Substitutions in a minibinder against RNA 2',3'-cyclic phosphodiesterase

The target is RNA 2',3'-cyclic phosphodiesterase from Bacteroidales.

Target sequence: MARIFIAIRFDDEFKQELVGLQNALKNRGVEGNYCPYGNLHMTLAFIGEKYDLPEIRKAVYEVAFEPFTITLENLGMFPTKAGVIWCGIKEQEQTTTLADRLRDSLTAHGVLYNTQRFVPHISLVQHPSRIVTDIEVPKVSTRIERIYVMKSERINGELIYSEV

Starting binder sequence: MNYSNLSAEKVKNMPLDPKSKNFGIDLGNFLRSVELLAKQDPSLLEGLKIPESVLESSPEEQQKAMDAFDEQYGH

Structure prediction before any mutation:
């Protein structure tokens, strides 16, 4: 069943740095469900399986923001039952402001979304066999100019993200 | 809230306001964090005072909070 979320996407150079961090984690003995290269992203809002795609597109189109830079900062983790290791960014306030504007627009268009606390993060590995967050993160940057409506589907057991 | 590295100090300083719209997620985070620290090294929890809002929560509320936290951040 397909799910909709709104995300920031990255250029190849930025994703290659994220893969470098994934490889560093592997070299530290961290096994787990590593995010595929093509799926690396930052979620701004999760809408789920019950959606009106035309209305979502209108809401996202209306979100205006000045392009800004994000810079990789540090590894972090969420201590969920399974565990998640992620990479954080320096520009938390700018990113949170964008997420809040998006949520306001979704609300104005009657689109339901997950209203829980937004924490800017880029997931690297889920179900990690151990938690490692002391790897030095290179201070690499990318420019954020758009946000994307994304579809998540499980096809032949694989999670596939595509722009819609 | 800082989710970067888990430590006893971060757990002691977690916002746990029962009137917050985020209380369920924050309670789940607290409970899961304590569980993980205890699994790593129980001595990391020495001196931790359990907040009143946590003590006042039922086992059912606590399980719901942990499930919600897992769902929100388990992707």
């Amino acid at each position: 069943m397909a799910r909709i979320f709104i995300a920031i996407r990255f250029d190849d150079e930025f994703k290659q740095e994220l893969v470098g961090l994934q490889n560093a984690l592997k070299n530290r003995g961290v096994e787990g469900n590593y995010c595929p290269y093509g799926n690396l992203h930052m979620t701004l809002a999760f809408i789920g399986e019950k959606y009106d795609l035309p209305e979502i597109r209108k809401a996202v189109y209306e979100v205006a923001f000045e392009p800004f830079t994000i810079t990789l900062e540090n590894l972090g983790m969420f201590p969920t039952k399974a565990g998640v290791i992620w990479c954080g960014i320096k520009e938390q306030e700018q990113t949170t402001t964008l997420a809040d504007r998006l949520r306001d627009s979704l609300t104005a268009h009657g689109v339901l979304y997950n209203t829980q606390r937004f924490v800017p993060h880029i997931s690297l590995v889920q179900h990690p066999s151990r938690i490692v967050t002391d790897i030095e993160v290179p201070k690499v940057s990318t420019r954020i100019e758009r946000i994307y409506v994304m579809k998540s589907e499980r096809i032949n057991g694989e999670l596939i993200y595509s722009e819609v | 809230m800082n989710y970067s590295n888990l430590s006893a100090e971060k757990v002691k300083n977690m916002p746990l306001d029962p009137k917050s719209k985020n209380f369920g997620i924050d309670l789940g985070n607290f409970l899961r964090s304590v569980e993980l620290l205890a699994k790593q090294d129980p001595s990391l929890l020495e001196g931790l005072k359990i907040p009143e809002s946590v003590l006042e929560s039922s086992p059912e509320e606590q399980q719901k909070a942990m499930d919600a936290f897992d769902e929100q951040y388990g992707h």

All structures here are predicted, and every outcome comes from comparing computed interfaces rather than from measurement.

The first variant changes the binder's Ser4 to Leu, Ile25 to Val and Leu36 to Lys, and predicted affinity decreases sharply. Originally, Ser4 makes a backbone hydrogen bond with target Met77, Ile25 rests against target Gln116, and Leu36 grazes target Met77 and Pro79. The variant cannot be placed reliably, and no single substitution can be blamed. The starting design remains the incumbent, the best so far and the basis for the next variant.

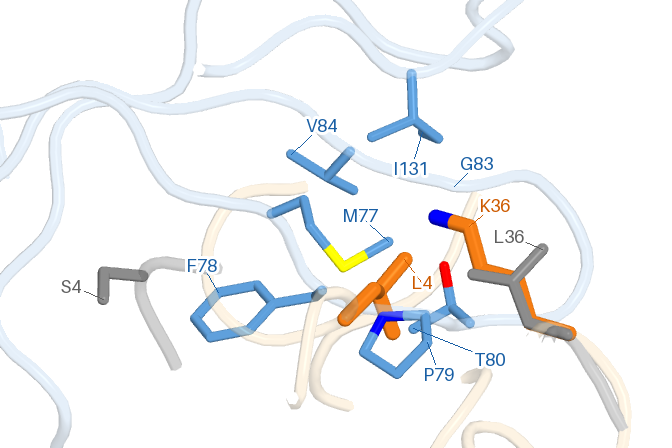
Ser4 to Leu and Leu36 to Lys, overlaid on the earlier pose near target Met77 and Pro79, with old side chains gray, new ones orange and target residues blue. Only one of the repeated predictions is pictured each time, with dashes for its possible hydrogen bonds; some don't hold up in repeat predictions, and the text doesn't count them.

Asn22 to Asp leaves predicted binding about the same. Either loop residue lies against target Arg117 and hydrogen-bonds to its backbone, and Asp adds a salt bridge. Binder Lys21 gains a hydrogen bond to target Thr115 but also approaches target Arg103, where repulsion may offset the gains. Asn22 stays.

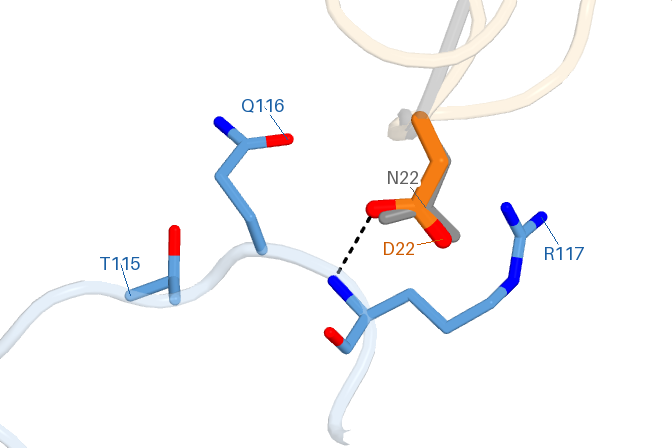
Asn22 to Asp beside target Thr115, Gln116 and Arg117.

Tyr73 to Val is predicted to diminish binding greatly. From the binder's fourth helix, tyrosine contacts target Phe78 and Val119 and hydrogen-bonds to the backbone of target Arg117. The variant has no dependable pose, but valine presumably lacks both the reach and the hydroxyl for these jobs.

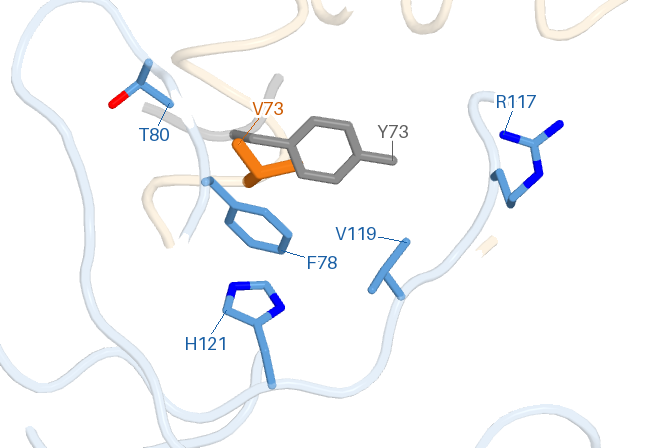
Tyr73 to Val near target Phe78, Arg117 and Val119.

Arg32 to His is inferior by the score. The arginine, in the binder's second helix, lies along target Lys81. Both are positive, so their long side chains probably meet through shape more than charge. Histidine may be too short, though its uncertain placement leaves this open.

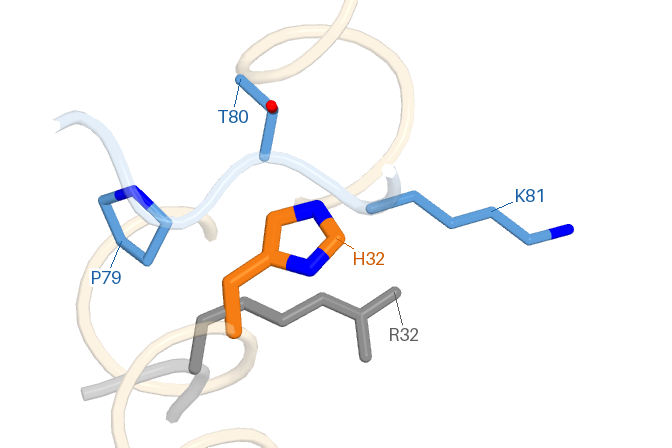
Arg32 to His beside target Pro79, Thr80 and Lys81.

With Arg32 to Glu, predicted affinity decreases steeply. An acid might seem a natural partner for target Lys81, yet no credible complex emerges. Opposite charge alone apparently cannot replace arginine's packing.

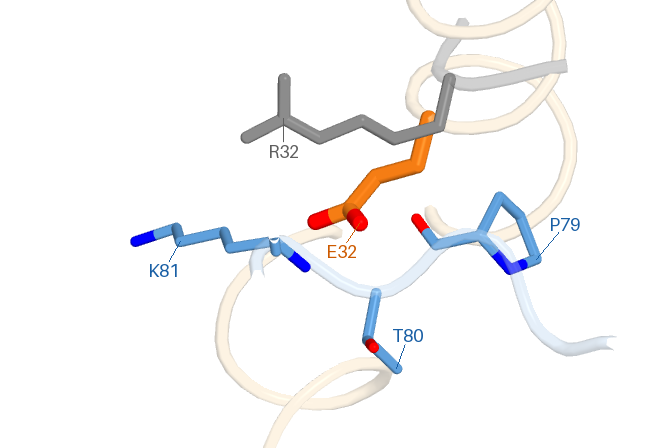
Arg32 to Glu beside target Pro79, Thr80 and Lys81.

Combining Asp26 to Asn, Arg32 to Ile and Tyr73 to Phe is far inferior by the score. This removes the charge that pairs with target Arg117, the long chain against target Lys81, and the hydroxyl that bonds to the Arg117 backbone. Any of these could matter, and the modelled pose is too uncertain to help.

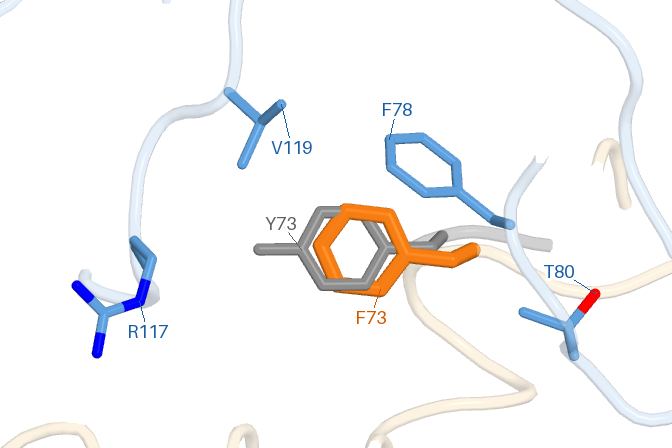
Tyr73 to Phe, overlaid on the earlier pose near target Phe78, Arg117 and Val119.

Asn29 to Tyr is predicted to boost binding. In the second helix, asparagine only brushes target Pro79, whereas tyrosine settles against it, plausibly because aromatic faces suit proline rings. The binder's N-terminal loop also shifts: Ser4 takes over Tyr3's contacts with target Phe78 and Trp86, and Asn5 takes over its backbone bond to target Met77. This variant becomes the incumbent.

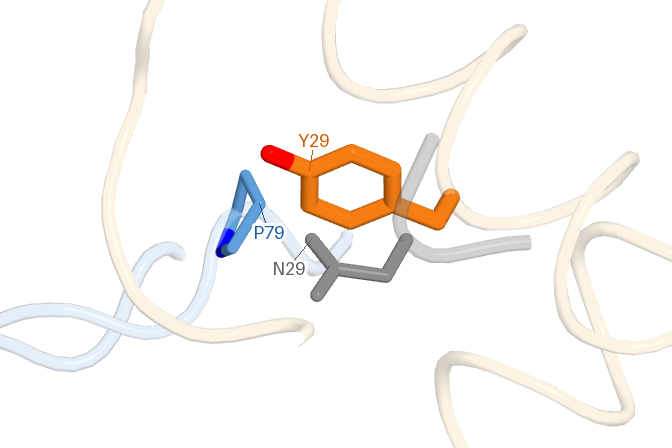
Asn29 to Tyr next to target Pro79.

Arg32 to Gly causes a large decrease in predicted affinity. Arginine now contacts target Thr80 and Lys81, while glycine merely skims target Pro79. New contacts from the fourth helix do not compensate. Lost packing is a likely cause, and glycine may also loosen its own helix.

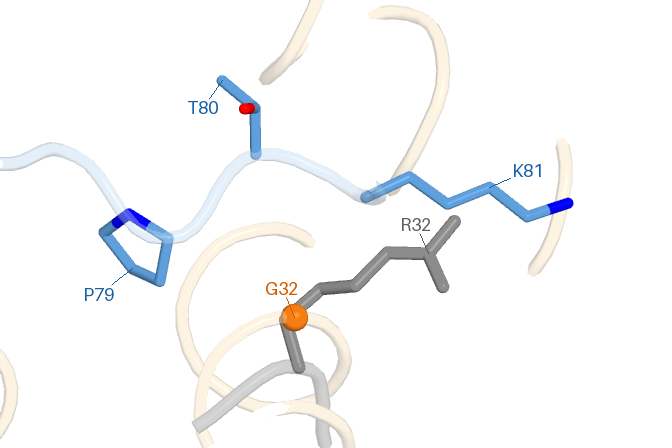
Arg32 to Gly near target Pro79, Thr80 and Lys81.

Predicted affinity increases with Ile25 to Ser. This second-helix position keeps its contact with target Gln116 and gains a hydrogen bond to the backbone of target Arg117, suggesting that a small polar group suits this polar loop. Binder Tyr3 also gains contacts with target Phe78 and Arg117. Ser25 joins Tyr29 in the incumbent.

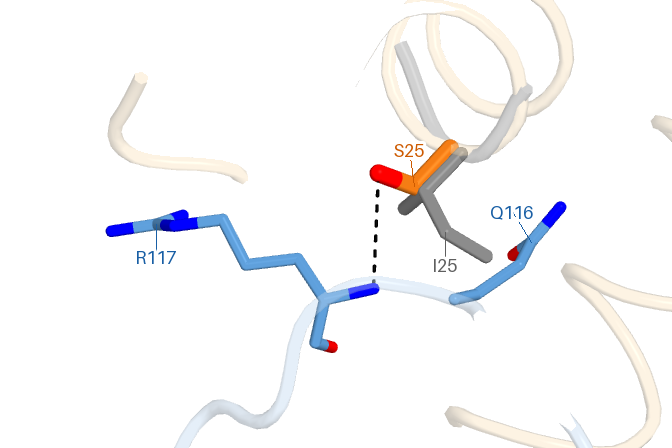
Ile25 to Ser near target Gln116 and Arg117, with the old binder overlaid on the new pose.

Asn22 to Tyr is predicted to diminish binding severely. Asparagine sits against target Arg117, where the similarly sized aspartate is tolerated. A bulky ring may not fit, although there is no trustworthy pose to confirm it.

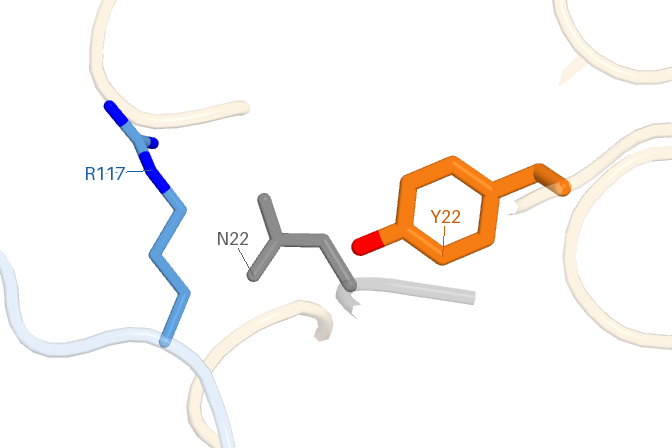
Asn22 to Tyr, overlaid on the earlier pose beside target Arg117.

The variant carrying Ala68 to Asn, Glu71 to Ile and Gly74 to Tyr is inferior by the score. All three lie in the fourth helix. Positions 68 and 71 still touch target Gln116 and Phe46, respectively, but both lose hydrogen bonds to target Asn114. Tyr74 keeps a backbone bond to target Gln126 and adds packing there. The lost bonds may outweigh that gain, but the effects cannot be separated.

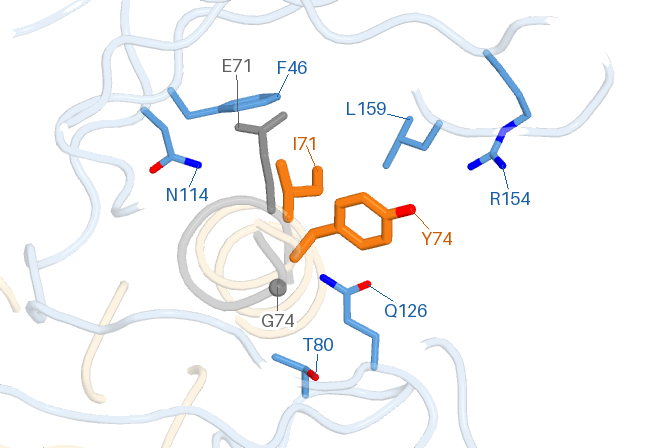
Gly74 to Tyr and Glu71 to Ile near target Phe46, Asn114 and Gln126.

Arg32 to Gln decreases predicted affinity. Glutamine is fairly long and polar, yet it scarcely reaches target Pro79 and Lys81. As with the other replacements here, arginine's fit along Lys81 seems to be what is missing.

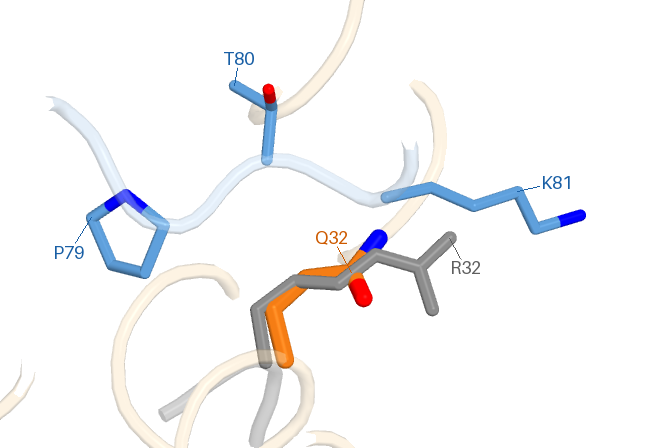
Arg32 to Gln beside target Pro79, Thr80 and Lys81.

Glu71 to Met is far inferior by the score. Methionine preserves the contact with target Phe46 but loses the hydrogen bond to target Asn114, as isoleucine does. Backbone bonds from binder Gly24 and Ala65 to target Gln116 also vanish, so the carboxylate may help hold the binder against this loop.

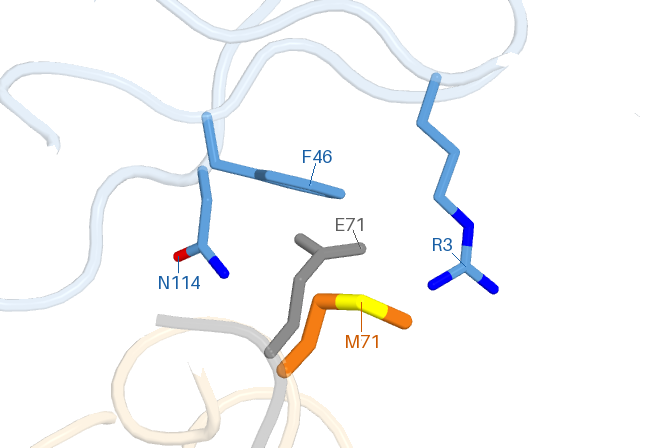
Glu71 to Met among target Arg3, Phe46 and Asn114.

Phe69 to Gln is predicted to diminish binding. The fourth-helix ring covers target Pro79 and Thr80, and glutamine trades that packing for a hydrogen bond to the Pro79 backbone. Position 69 also loses its backbone bond to target Gln116, and binder Asn5 leaves target Met77. Nonpolar coverage appears more useful here than the new bond.

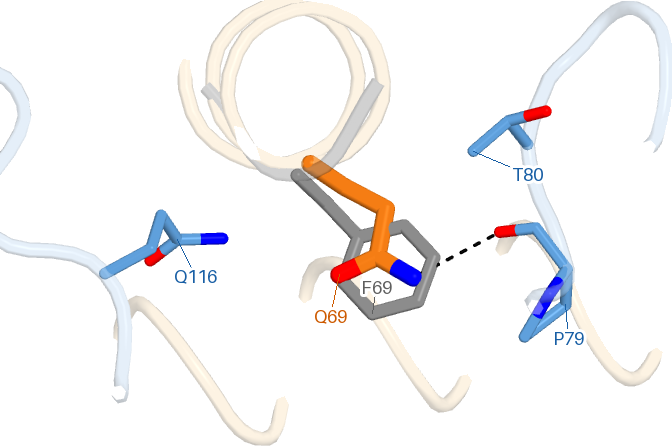
Phe69 to Gln near target Pro79, Thr80 and Gln116.

With Leu6 to Tyr, Asn22 to Asp and Ala68 to Asp together, predicted affinity increases. In the N-terminal loop, Tyr6 presses against target Met77 and Pro79, which leucine hardly reaches. Asp22 adds a salt bridge to target Arg117, and Asp68 retains alanine's contacts with target Asn114 and Gln116. Asp22 alone is neutral in the starting design, and no one substitution can take the credit. All three enter the incumbent.

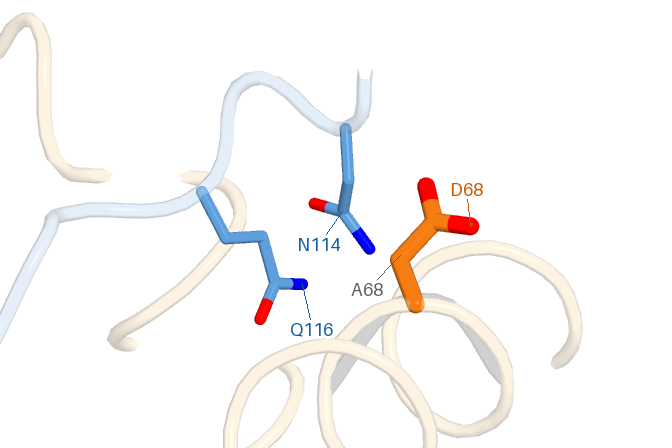
Ala68 to Asp beside target Asn114 and Gln116.

Asp68 to Ile is predicted to diminish binding greatly. Isoleucine still meets target Gln116, but the backbone bond to target Asn114 disappears, as do those from binder Gly24 and Ala65 to Gln116. The branched side chain may shift how the helix sits. The variant containing Asn68 also loses the Asn114 bond, so polarity alone may not preserve it. Asp68 stays.

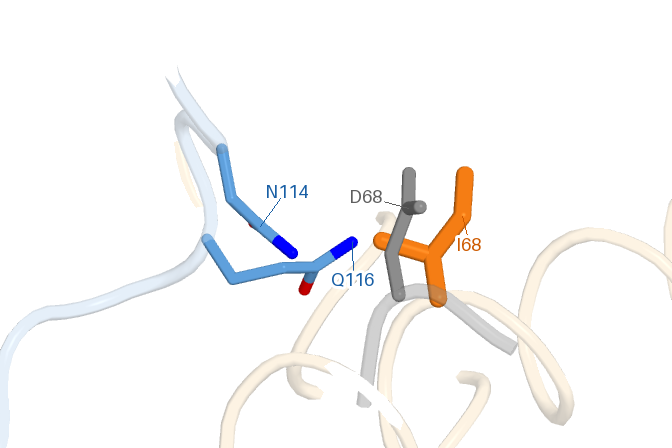
Asp68 to Ile beside target Asn114 and Gln116.

The best design overall carries Leu6 to Tyr, Asn22 to Asp, Ile25 to Ser, Asn29 to Tyr and Ala68 to Asp. It is far superior to the start by the score, and its interface is confidently predicted.

Final binder sequence: MNYSNYSAEKVKNMPLDPKSKDFGSDLGYFLRSVELLAKQDPSLLEGLKIPESVLESSPEEQQKAMDDFDEQYGH

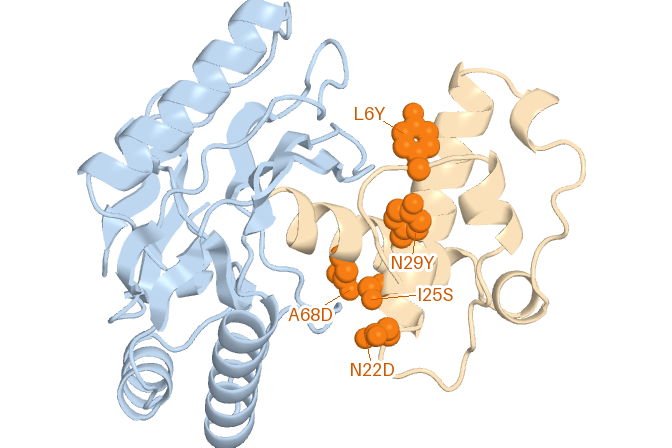
The final complex, with the target pale blue, the binder pale orange and side chains that differ from the start as orange spheres.

Along the target's stretch from Met77 to Lys81, the predictions favor large side chains that pack closely. Binder Tyr29 and Phe69 put aromatic rings against target Pro79, as does Tyr6, though its support comes only from a combined variant. Binder Tyr73 spans target Phe78, Val119 and the Arg117 backbone, and binder Arg32, against target Lys81, outranks every replacement tried.

Along the target's loop from Asn114 to Arg117, they favor compact or acidic binder residues that preserve hydrogen bonding: Ser25, Glu71, Asn or Asp at 22, and Ala or Asp at 68. They disfavor a bulky ring at 22, isoleucine at 68, nonpolar replacements for Glu71, and smaller side chains at 32, 69 or 73.